Engineer: The site on this BrnT family toxin mixes exposed loop backbone and hydrophobic side chains with charges of both signs. How does an antibody Fv satisfy them together?

The target is: MTFEWDDEKNTSNVAKHGLSFETACRIFEGVVISASDDRFDYGEVRTNSIGAIDGVAIVVVTHTDRNGRIRLISARPAKRKERARYAQALQERAQPG

The starting design is: VH: QVQLQESGPGLVKPSETLSLTCTVSGFSIDDAYIHWVRQAPGKGLEWLGVIYGDGSRFYNTPFTSRLTISVDTSKNQFSLKLSSVTAADTAVYYCARGPFDFIDHWGQGTLVTVSS VL: EIVLTQSPDFQSVTPKEKVTITCRASQSVGILLHWYQQKPDQSPKLLIKHASLLQSGIPSRFSGSGSGTDFTLTINSLEAEDAATYYCQQSLRYPWTFGQGTKLEIK

Predicted structure:
């Protein structure tokens, strides 16, 4: 699994959210919950993925596929309701079946 | 303005539990990371662990069996307990706050001496 | 665990001179390397975040550079108040780690 991004987007994401794409891409080391982002016609398929970094930091990453690479578009800390949904989803995955 | 203040007893006997409180103000603890860092006299900084406002936490490997970090959101307080202390645990203890990936505010620090 | 090694451990310096402190990571940390200043009997203070971004309120004589494994903190015209211990710190993954520190003293 390999990642790419626009360096200017990464810099602005750090300025806006205190979160670099180097940190954010680490959610893909664990369980991610993903959904399409269909709010606009972006001219490409965009995906929102929520995951954890070291079991503590819950992050939402917007990304797209670029020739088998994951291109990060934006990343931010998860909001309270998103953190609760992620925790619930993990608990449901731990159930048999 | 962000403020963090450590408090607790300055002297702890060997084998007992070190217990500290960090009282915070000037930010929402629901969205903040609170770190505990210590510094033995004349030595460098040692990261102990982190807690997020929802109670999620991570402890540095040498401390996983002795360290408990907790949060009481109703009191704007974070707590540190370190059990079975020895003279090696003598240090200035800091609580500190940061956004996602650095520390931007540090408490004043409190010296804890472990001595019989 | 990611080990950060600073150089030098200690440096005695003359005011107005340029000072360079290095930090080497045992594995790449991207730009997730930060610098703190600690004056005697004080708490640490953030100087540089994300390798090169100056924290608000920090004098412009401080700068940082590097990415991956090799990082540098520079003080372009040292002032007496810059006598302190300087630490690098990585935030790529827990546990967060600090370098061993570099102590600057004024001649």
């Amino acid at each position: 699994m390999t990642f790419e991004w626009d360096d200017e987007k990464n810099t602005s994401n750090v300025a806006k959210h205190g979160l670099s794409f180097e940190t954010a891409c680490r959610i893909f080391e664990g369980v991610v919950i993903s959904a399409s982002d269909d709010r606009f016609d972006y001219g490409e398929v965009r995906t929102n993925s929520i995951g954890a970094i070291d079991g503590v930091a819950i992050v939402v990453v917007t990304h797209t596929d670029r020739n088998g690479r994951i291109r990060l578009i934006s990343a931010r800390p998860a909001k309270r309701k998103e953190r609760a949904r992620y925790a619930q989803a993990l608990q449901e995955r731990a159930q048999p079946g | 303005q962000v403020q963090l203040q450590e408090s607790g007893p300055g002297l702890v006997k060997p084998s007992e539990t070190l217990s500290l409180t960090c009282t915070v103000s000037g930010f929402s603890i629901d969205d903040a990371y609170i770190h505990w860092v210590r510094q033995a006299p004349g030595k460098g900084l040692e990261w102990l662990g982190v807690i997020y406002g929802d109670g999620s936490r991570f402890y540095n490997t040498p401390f996983t069996s002795r360290l408990t970090i907790s949060v009481d959101t109703s009191k704007n307080q974070f707590s540190l307990k370190l059990s079975s202390v020895t003279a090696a645990d003598t240090a200035v203890y800091y609580c500190a706050r940061g956004p996602f990936d650095f520390i931007d505010h540090w408490g004043q620090g409190t010296l804890v001496t472990v001595s019989s | 665990e990611i080990v950060l090694t600073q150089s030098p451990d200690f440096q005695s310096v003359t005011p107005k001179e340029k000072v360079t402190i290095t930090c080497r990571a045992s594995q790449s940390v991207g730009i997730l390397l930060h610098w703190y200043q600690q004056k005697p009997d004080q708490s640490p203070k953030l100087l540089i975040k994300h390798a090169s971004l100056l924290q608000s309120g920090i004098p412009s004589r401080f700068s940082g550079s590097g990415s991956g494994t090799d990082f540098t903190l520079t003080i372009n015209s040292l002032e007496a108040e810059d006598a302190a211990t300087y630490y690098c710190q990585q935030s790529l993954r827990y546990p967060w780690t600090f370098g061993q520190g570099t102590k600057l003293e004024i001649k």

Analyst: Every structure, and every gain or loss in binding, is a computed prediction that no experiment has checked. Numbering runs sequentially along each chain. Antibody residues are marked heavy or light, and the rest are the target's.

Engineer: The first round combines light S91Y, L92Y, R93E and Y94H. What does that loop touch?

Analyst: Light S91 grazes T23, light L92 and R93 lie against R26, light R93 pairs with E29, and light Y94 meets D54 and V56. The variant underperforms the start in silico. It has no reliable pose, so the cause is unclear.

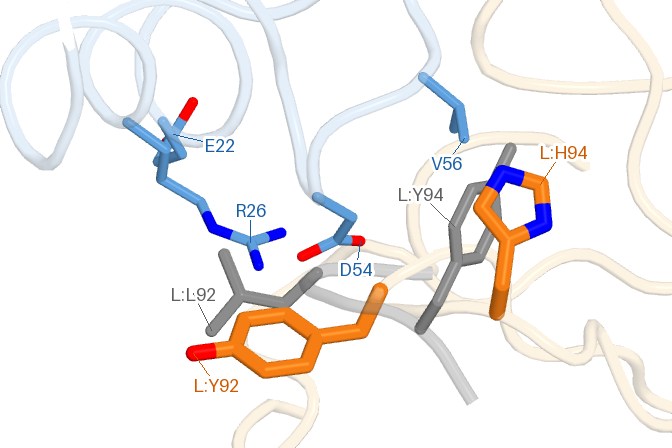
Light Y94H and L92Y near target E22, R26, D54 and V56, with old side chains gray, new ones orange and target residues blue. Each close-up shows one of several predicted models, with close polar atoms joined by dashes; the discussion ignores those that don't recur across predictions.

Engineer: What about heavy D31I?

Analyst: The aspartate has no steady contact. Isoleucine underperforms in silico and cannot be placed confidently, so the contacts offer no explanation.

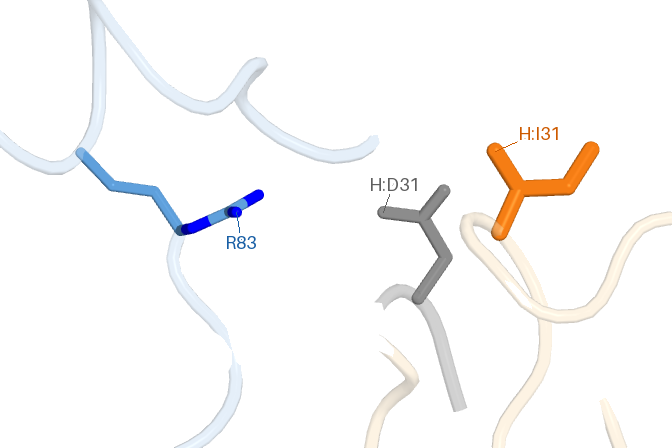
Heavy D31I near target R83.

Engineer: And heavy S56L, F100I and D101F with light Y94R?

Analyst: Heavy S56 and light Y94 touch V56, heavy F100 covers L19, T23, I53, A57 and V59, and heavy D101 skims the G18 loop. This set underperforms in silico, with no dependable pose to single out a cause.

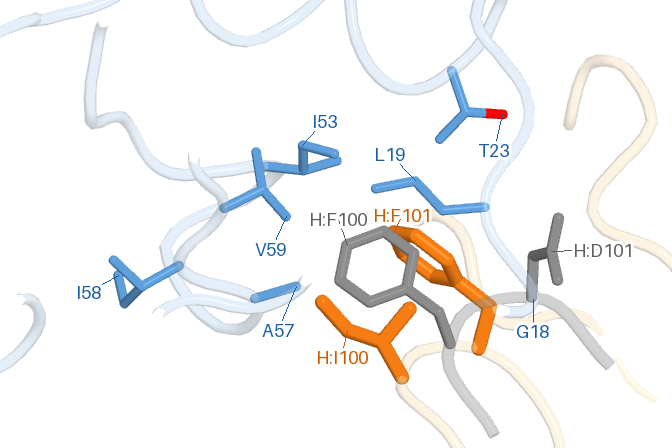
Heavy F100I and D101F near target L19, T23, I53 and A57.

Engineer: How about heavy Y33E, D54L and F100G with light R93N?

Analyst: Heavy Y33 rests on V56 and heavy F100 on the L19 patch, while heavy D54 and light R93 form salt bridges with R83 and E29. In silico, the combination underperforms. Its pose is uncertain, though removing both rings and both charges plausibly costs packing and attraction.

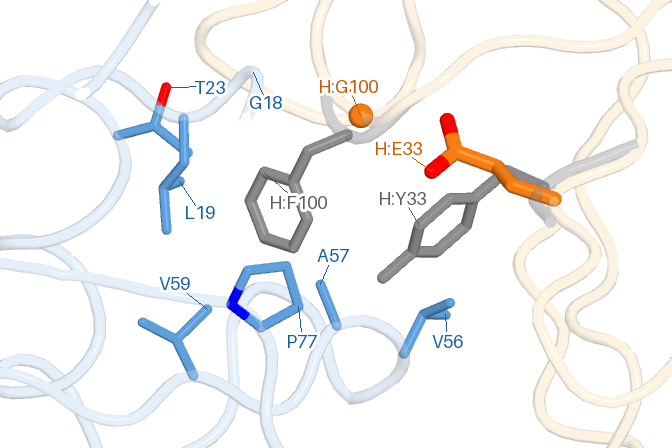
Heavy F100G and Y33E, laid onto the earlier pose, near target L19, V56 and A57.

Engineer: Heavy D101H alone?

Analyst: The aspartate only brushes G18, L19, S20 and T23. Histidine underperforms in silico, without a trustworthy pose to explain why. The start remains the best design so far.

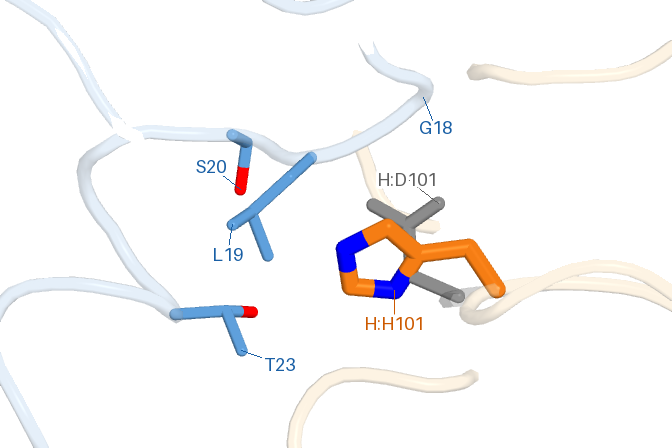
Heavy D101H near target G18, L19, S20 and T23.

Engineer: What does heavy F100V do?

Analyst: It replaces the ring lying across L19, T23, I53, A57 and V59. Valine outperforms it by a wide margin in silico and is carried forward. It keeps L19 and A57, and the backbones of heavy V100 and D101 now hydrogen-bond to that of G18. Heavy P99 also reaches G18, while heavy F58 leaves target D54. The smaller side chain probably lets the two loops draw together.

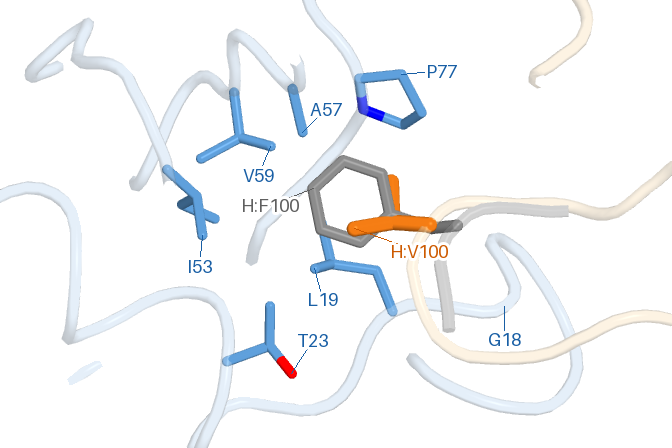
Heavy F100V near target G18, L19, I53 and A57.

Engineer: And light L32V on that background?

Analyst: The leucine now just skirts S20, E22 and T23. The change strongly outperforms the best design so far in silico and is kept. Valine settles against E22, and light L92 gains packing on E22 and R26, suggesting that a shorter side chain seats this helix better.

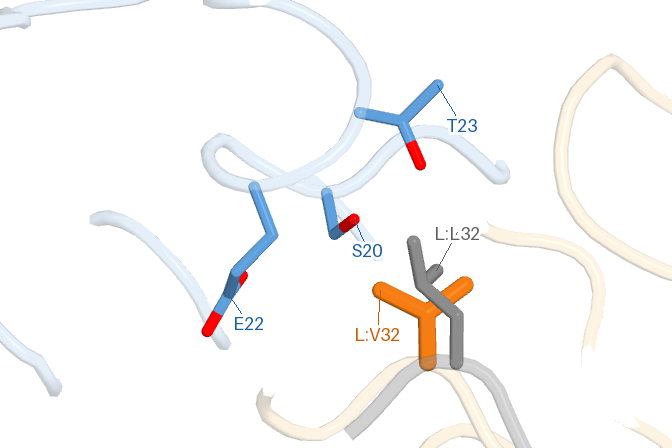
Light L32V near target S20, E22 and T23.

Engineer: How does heavy Y52N fare?

Analyst: The tyrosine leans on R83. The result is about level in silico, so tyrosine stays. Asparagine hydrogen-bonds to the V56 backbone, but heavy S56 loses its bond to R83 and light L53 leaves T11, perhaps cancelling the gain.

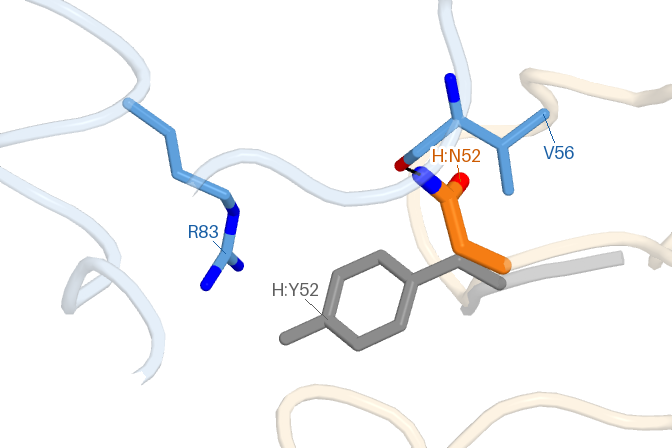
Heavy Y52N near target V56 and R83.

Engineer: What of heavy D30Q, Y52Q, D54Y and D101F?

Analyst: Heavy D30 pairs with R80, and heavy Y52 and D54 engage R83. Heavy D101 now hydrogen-bonds to G18, S20 and T23. The variant underperforms badly in silico. Phenylalanine packs against L19, T23, I53 and A57 without those bonds. Heavy Q30 still hydrogen-bonds to R80, but heavy Q52 and Y54 largely disengage. Lost polar contacts probably outweigh the new packing.

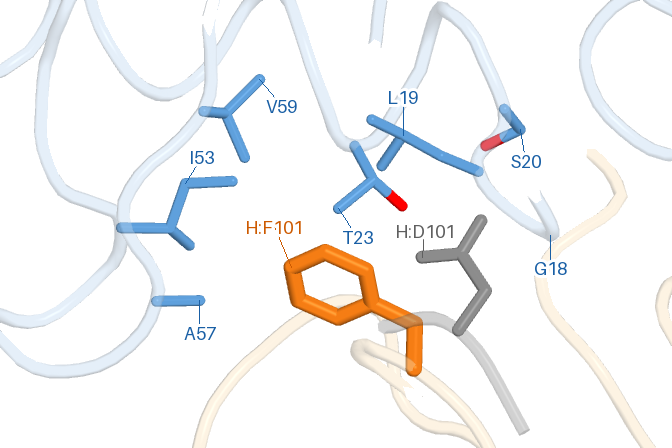
Heavy D101F near target L19, S20, T23, I53 and A57.

Engineer: Heavy G53E?

Analyst: The glycine has no lasting contact. Performance in silico is about the same, and the change is not kept. Glutamate forms a salt bridge with R80, possibly offset by the lost bond between heavy S56 and target R83.

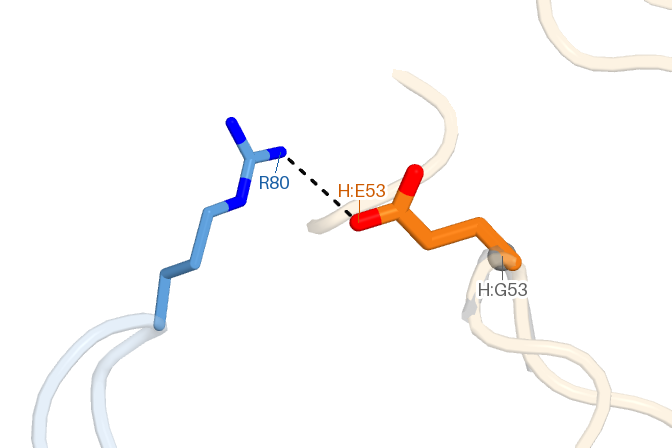
Heavy G53E near target R80.

Engineer: What happens with heavy D101W?

Analyst: The aspartate bonds to G18, S20 and T23 and touches L19. Tryptophan underperforms it greatly in silico. It lies against L19 and T23 but makes none of those bonds, and heavy P99 leaves G18. A bulky ring seems a poor substitute for a carboxylate that can accept bonds from hydroxyls and backbone.

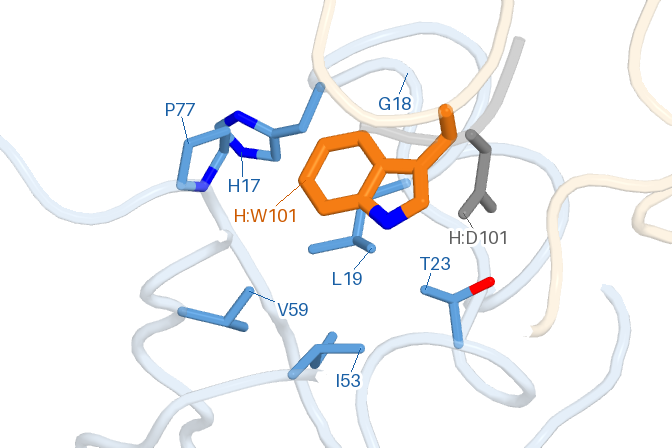
Heavy D101W near target G18, L19 and T23.

Engineer: And heavy V100L and D101N with light H50I and R93W?

Analyst: Heavy V100 contacts L19 and A57, heavy D101 holds its network, light H50 touches V14, and light R93 meets R26 and E29. In silico, this round underperforms by a lot. Much of the packing survives, and asparagine keeps the hydrogen bonds, but the E29 salt bridge goes. The lost charges may matter, though no change is isolated.

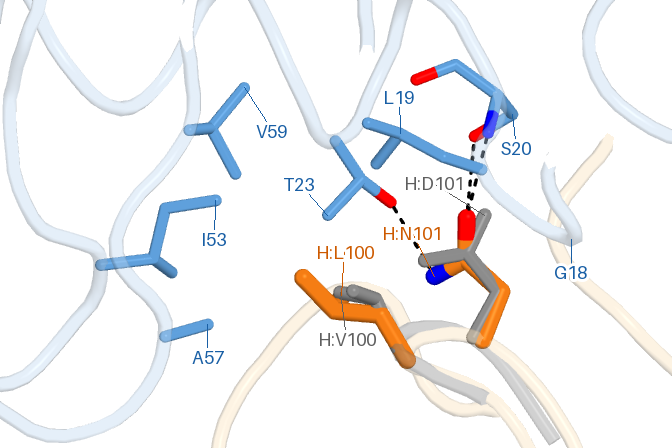
Heavy D101N and V100L near target G18, L19, S20, T23 and A57.

Engineer: What about light L92D?

Analyst: The leucine rests on E22 and R26, and its backbone bonds to R26. Aspartate underperforms sharply in silico. Only the backbone bond remains, and light V32 also loses E22. Lost nonpolar surface and repulsion from E22 are likely reasons.

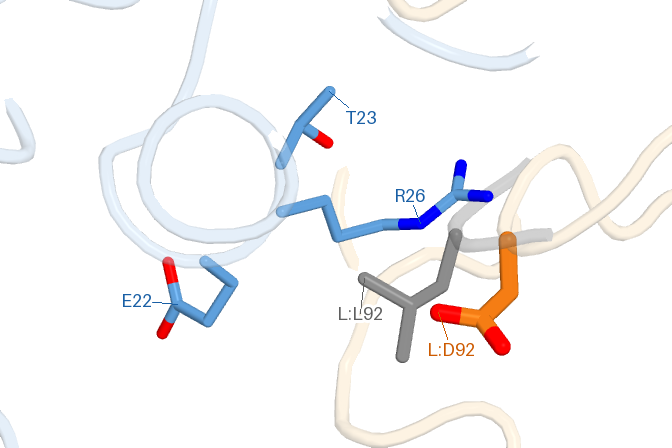
Light L92D near target E22, T23 and R26.

Engineer: Heavy S56L by itself?

Analyst: The serine touches V56 and hydrogen-bonds to R83. Leucine roughly ties with it in silico and is not adopted. It covers V56 and I58, but the R83 bond goes and heavy V100 leaves A57, apparently an even trade.

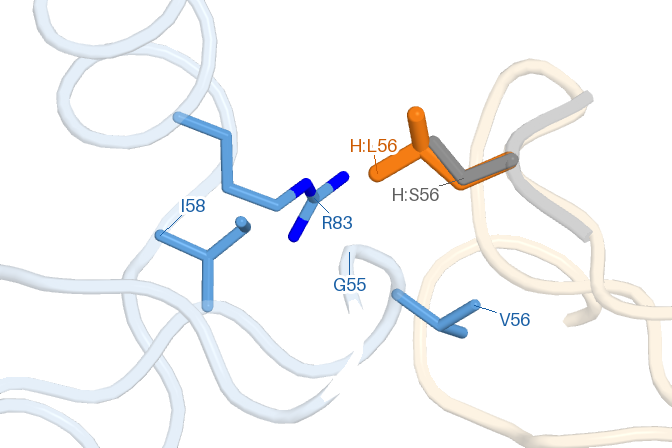
Heavy S56L near target V56, I58 and R83.

Engineer: And heavy S56H?

Analyst: From the same V56 and R83 contacts, the outcome in silico is essentially unchanged, so serine stays. Histidine keeps V56, and a new bond from heavy Y52 to R83 may replace the serine's.

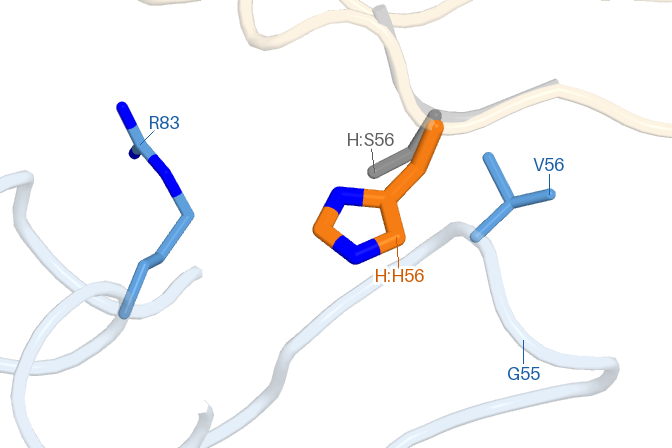
Heavy S56H near target G55, V56 and R83.

Engineer: How do heavy Y33I, Y52N and S56L fare with light I31K?

Analyst: Heavy Y33 touches V56 and A57, heavy Y52 meets R83, heavy S56 spans V56 and R83, and light I31 rests on E22. The set outperforms the best design so far in silico, and all four are kept. Heavy N52 bonds to the V56 backbone, heavy L56 covers V56 and I58, and heavy I33 grazes A57. The light K31 backbone bonds to E22, while heavy D30, D31 and D54 gain contacts with R83. Removing the tyrosines may let those acids approach. Heavy Y52N and S56L are each neutral alone, so the gain could come from the other changes or from the combination.

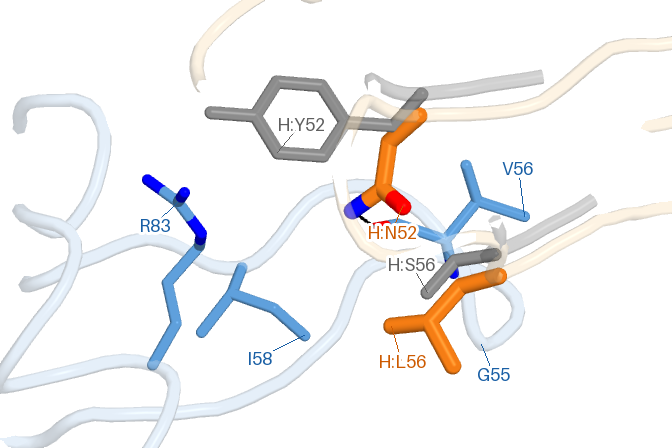
Heavy S56L and Y52N near target V56, I58 and R83.

Engineer: What does heavy D101F do here?

Analyst: The aspartate nestles against G18, L19, S20 and T23, hydrogen-bonding to all but L19. Phenylalanine underperforms in silico and is dropped. It reaches V14 and still contacts the loop, but those bonds vanish, as does the one from heavy V100 to G18. Packing again seems unable to compensate.

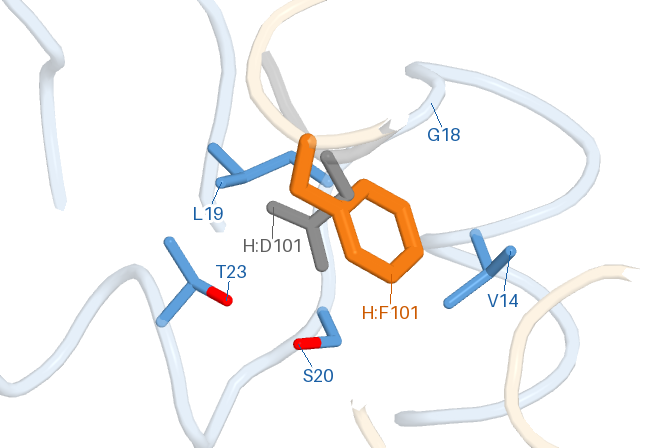
Heavy D101F near target V14, G18, L19, S20 and T23.

Engineer: And heavy N52R, V100A and D101E with light R93K?

Analyst: Heavy N52 bonds to V56, heavy V100 and D101 grip the G18 loop, and light R93 pairs with E29. The variant underperforms severely in silico. Arginine keeps the V56 bond and glutamate those to S20 and T23, but alanine and lysine hardly reach the target. The G18 backbone bonds and the E29 salt bridge disappear, and heavy D54 releases R83. Any of these losses could contribute.

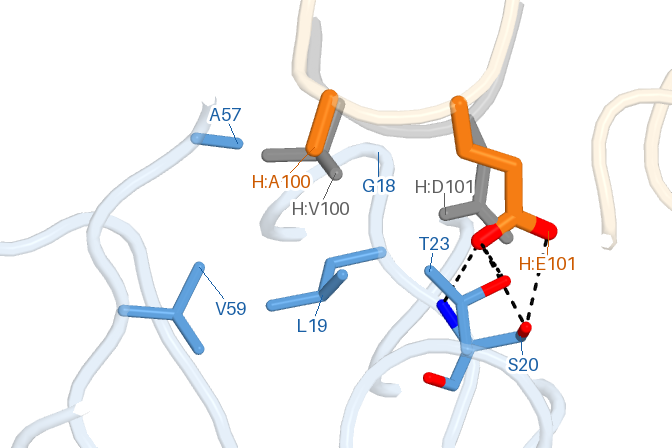
Heavy D101E and V100A near target G18, L19, S20, T23 and A57.

Engineer: Which design ranks highest overall?

Analyst: The one with heavy Y33I, Y52N, S56L and F100V and light I31K and L32V. It far outperforms the start in silico, with a confidently predicted interface.

Its sequence is: VH: QVQLQESGPGLVKPSETLSLTCTVSGFSIDDAIIHWVRQAPGKGLEWLGVINGDGLRFYNTPFTSRLTISVDTSKNQFSLKLSSVTAADTAVYYCARGPVDFIDHWGQGTLVTVSS VL: EIVLTQSPDFQSVTPKEKVTITCRASQSVGKVLHWYQQKPDQSPKLLIKHASLLQSGIPSRFSGSGSGTDFTLTINSLEAEDAATYYCQQSLRYPWTFGQGTKLEIK

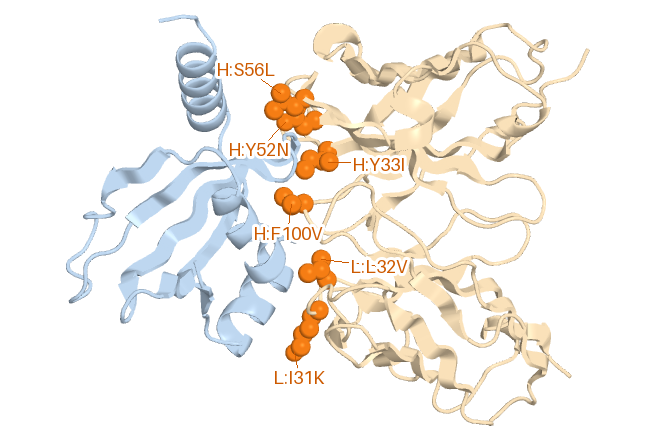
The final complex, with the target pale blue, the binder pale orange and side chains that differ from the start as orange spheres.

Engineer: So what does this target want from a binder?

Analyst: The predictions favor a close fit to the G18 loop, with compact, hydrophobic valine at heavy 100 and aspartate at heavy 101 bonding to S20 and T23. Along the E22 helix they favor valine at light 32 and leucine at light 92. The two valines give the clearest individual gains.

With less direct support, the models favor acids at heavy 30, 31 and 54 around R83, and arginine at light 93 for E29. Around V56, they place a backbone-bonding asparagine at heavy 52, with packing from leucine at heavy 56 and tyrosine at light 94.

They argue against rings at heavy 101, phenylalanine at heavy 100 and aspartate at light 92. Near G18 especially, predicted binding suffers when hydrogen bonds are traded for bulk.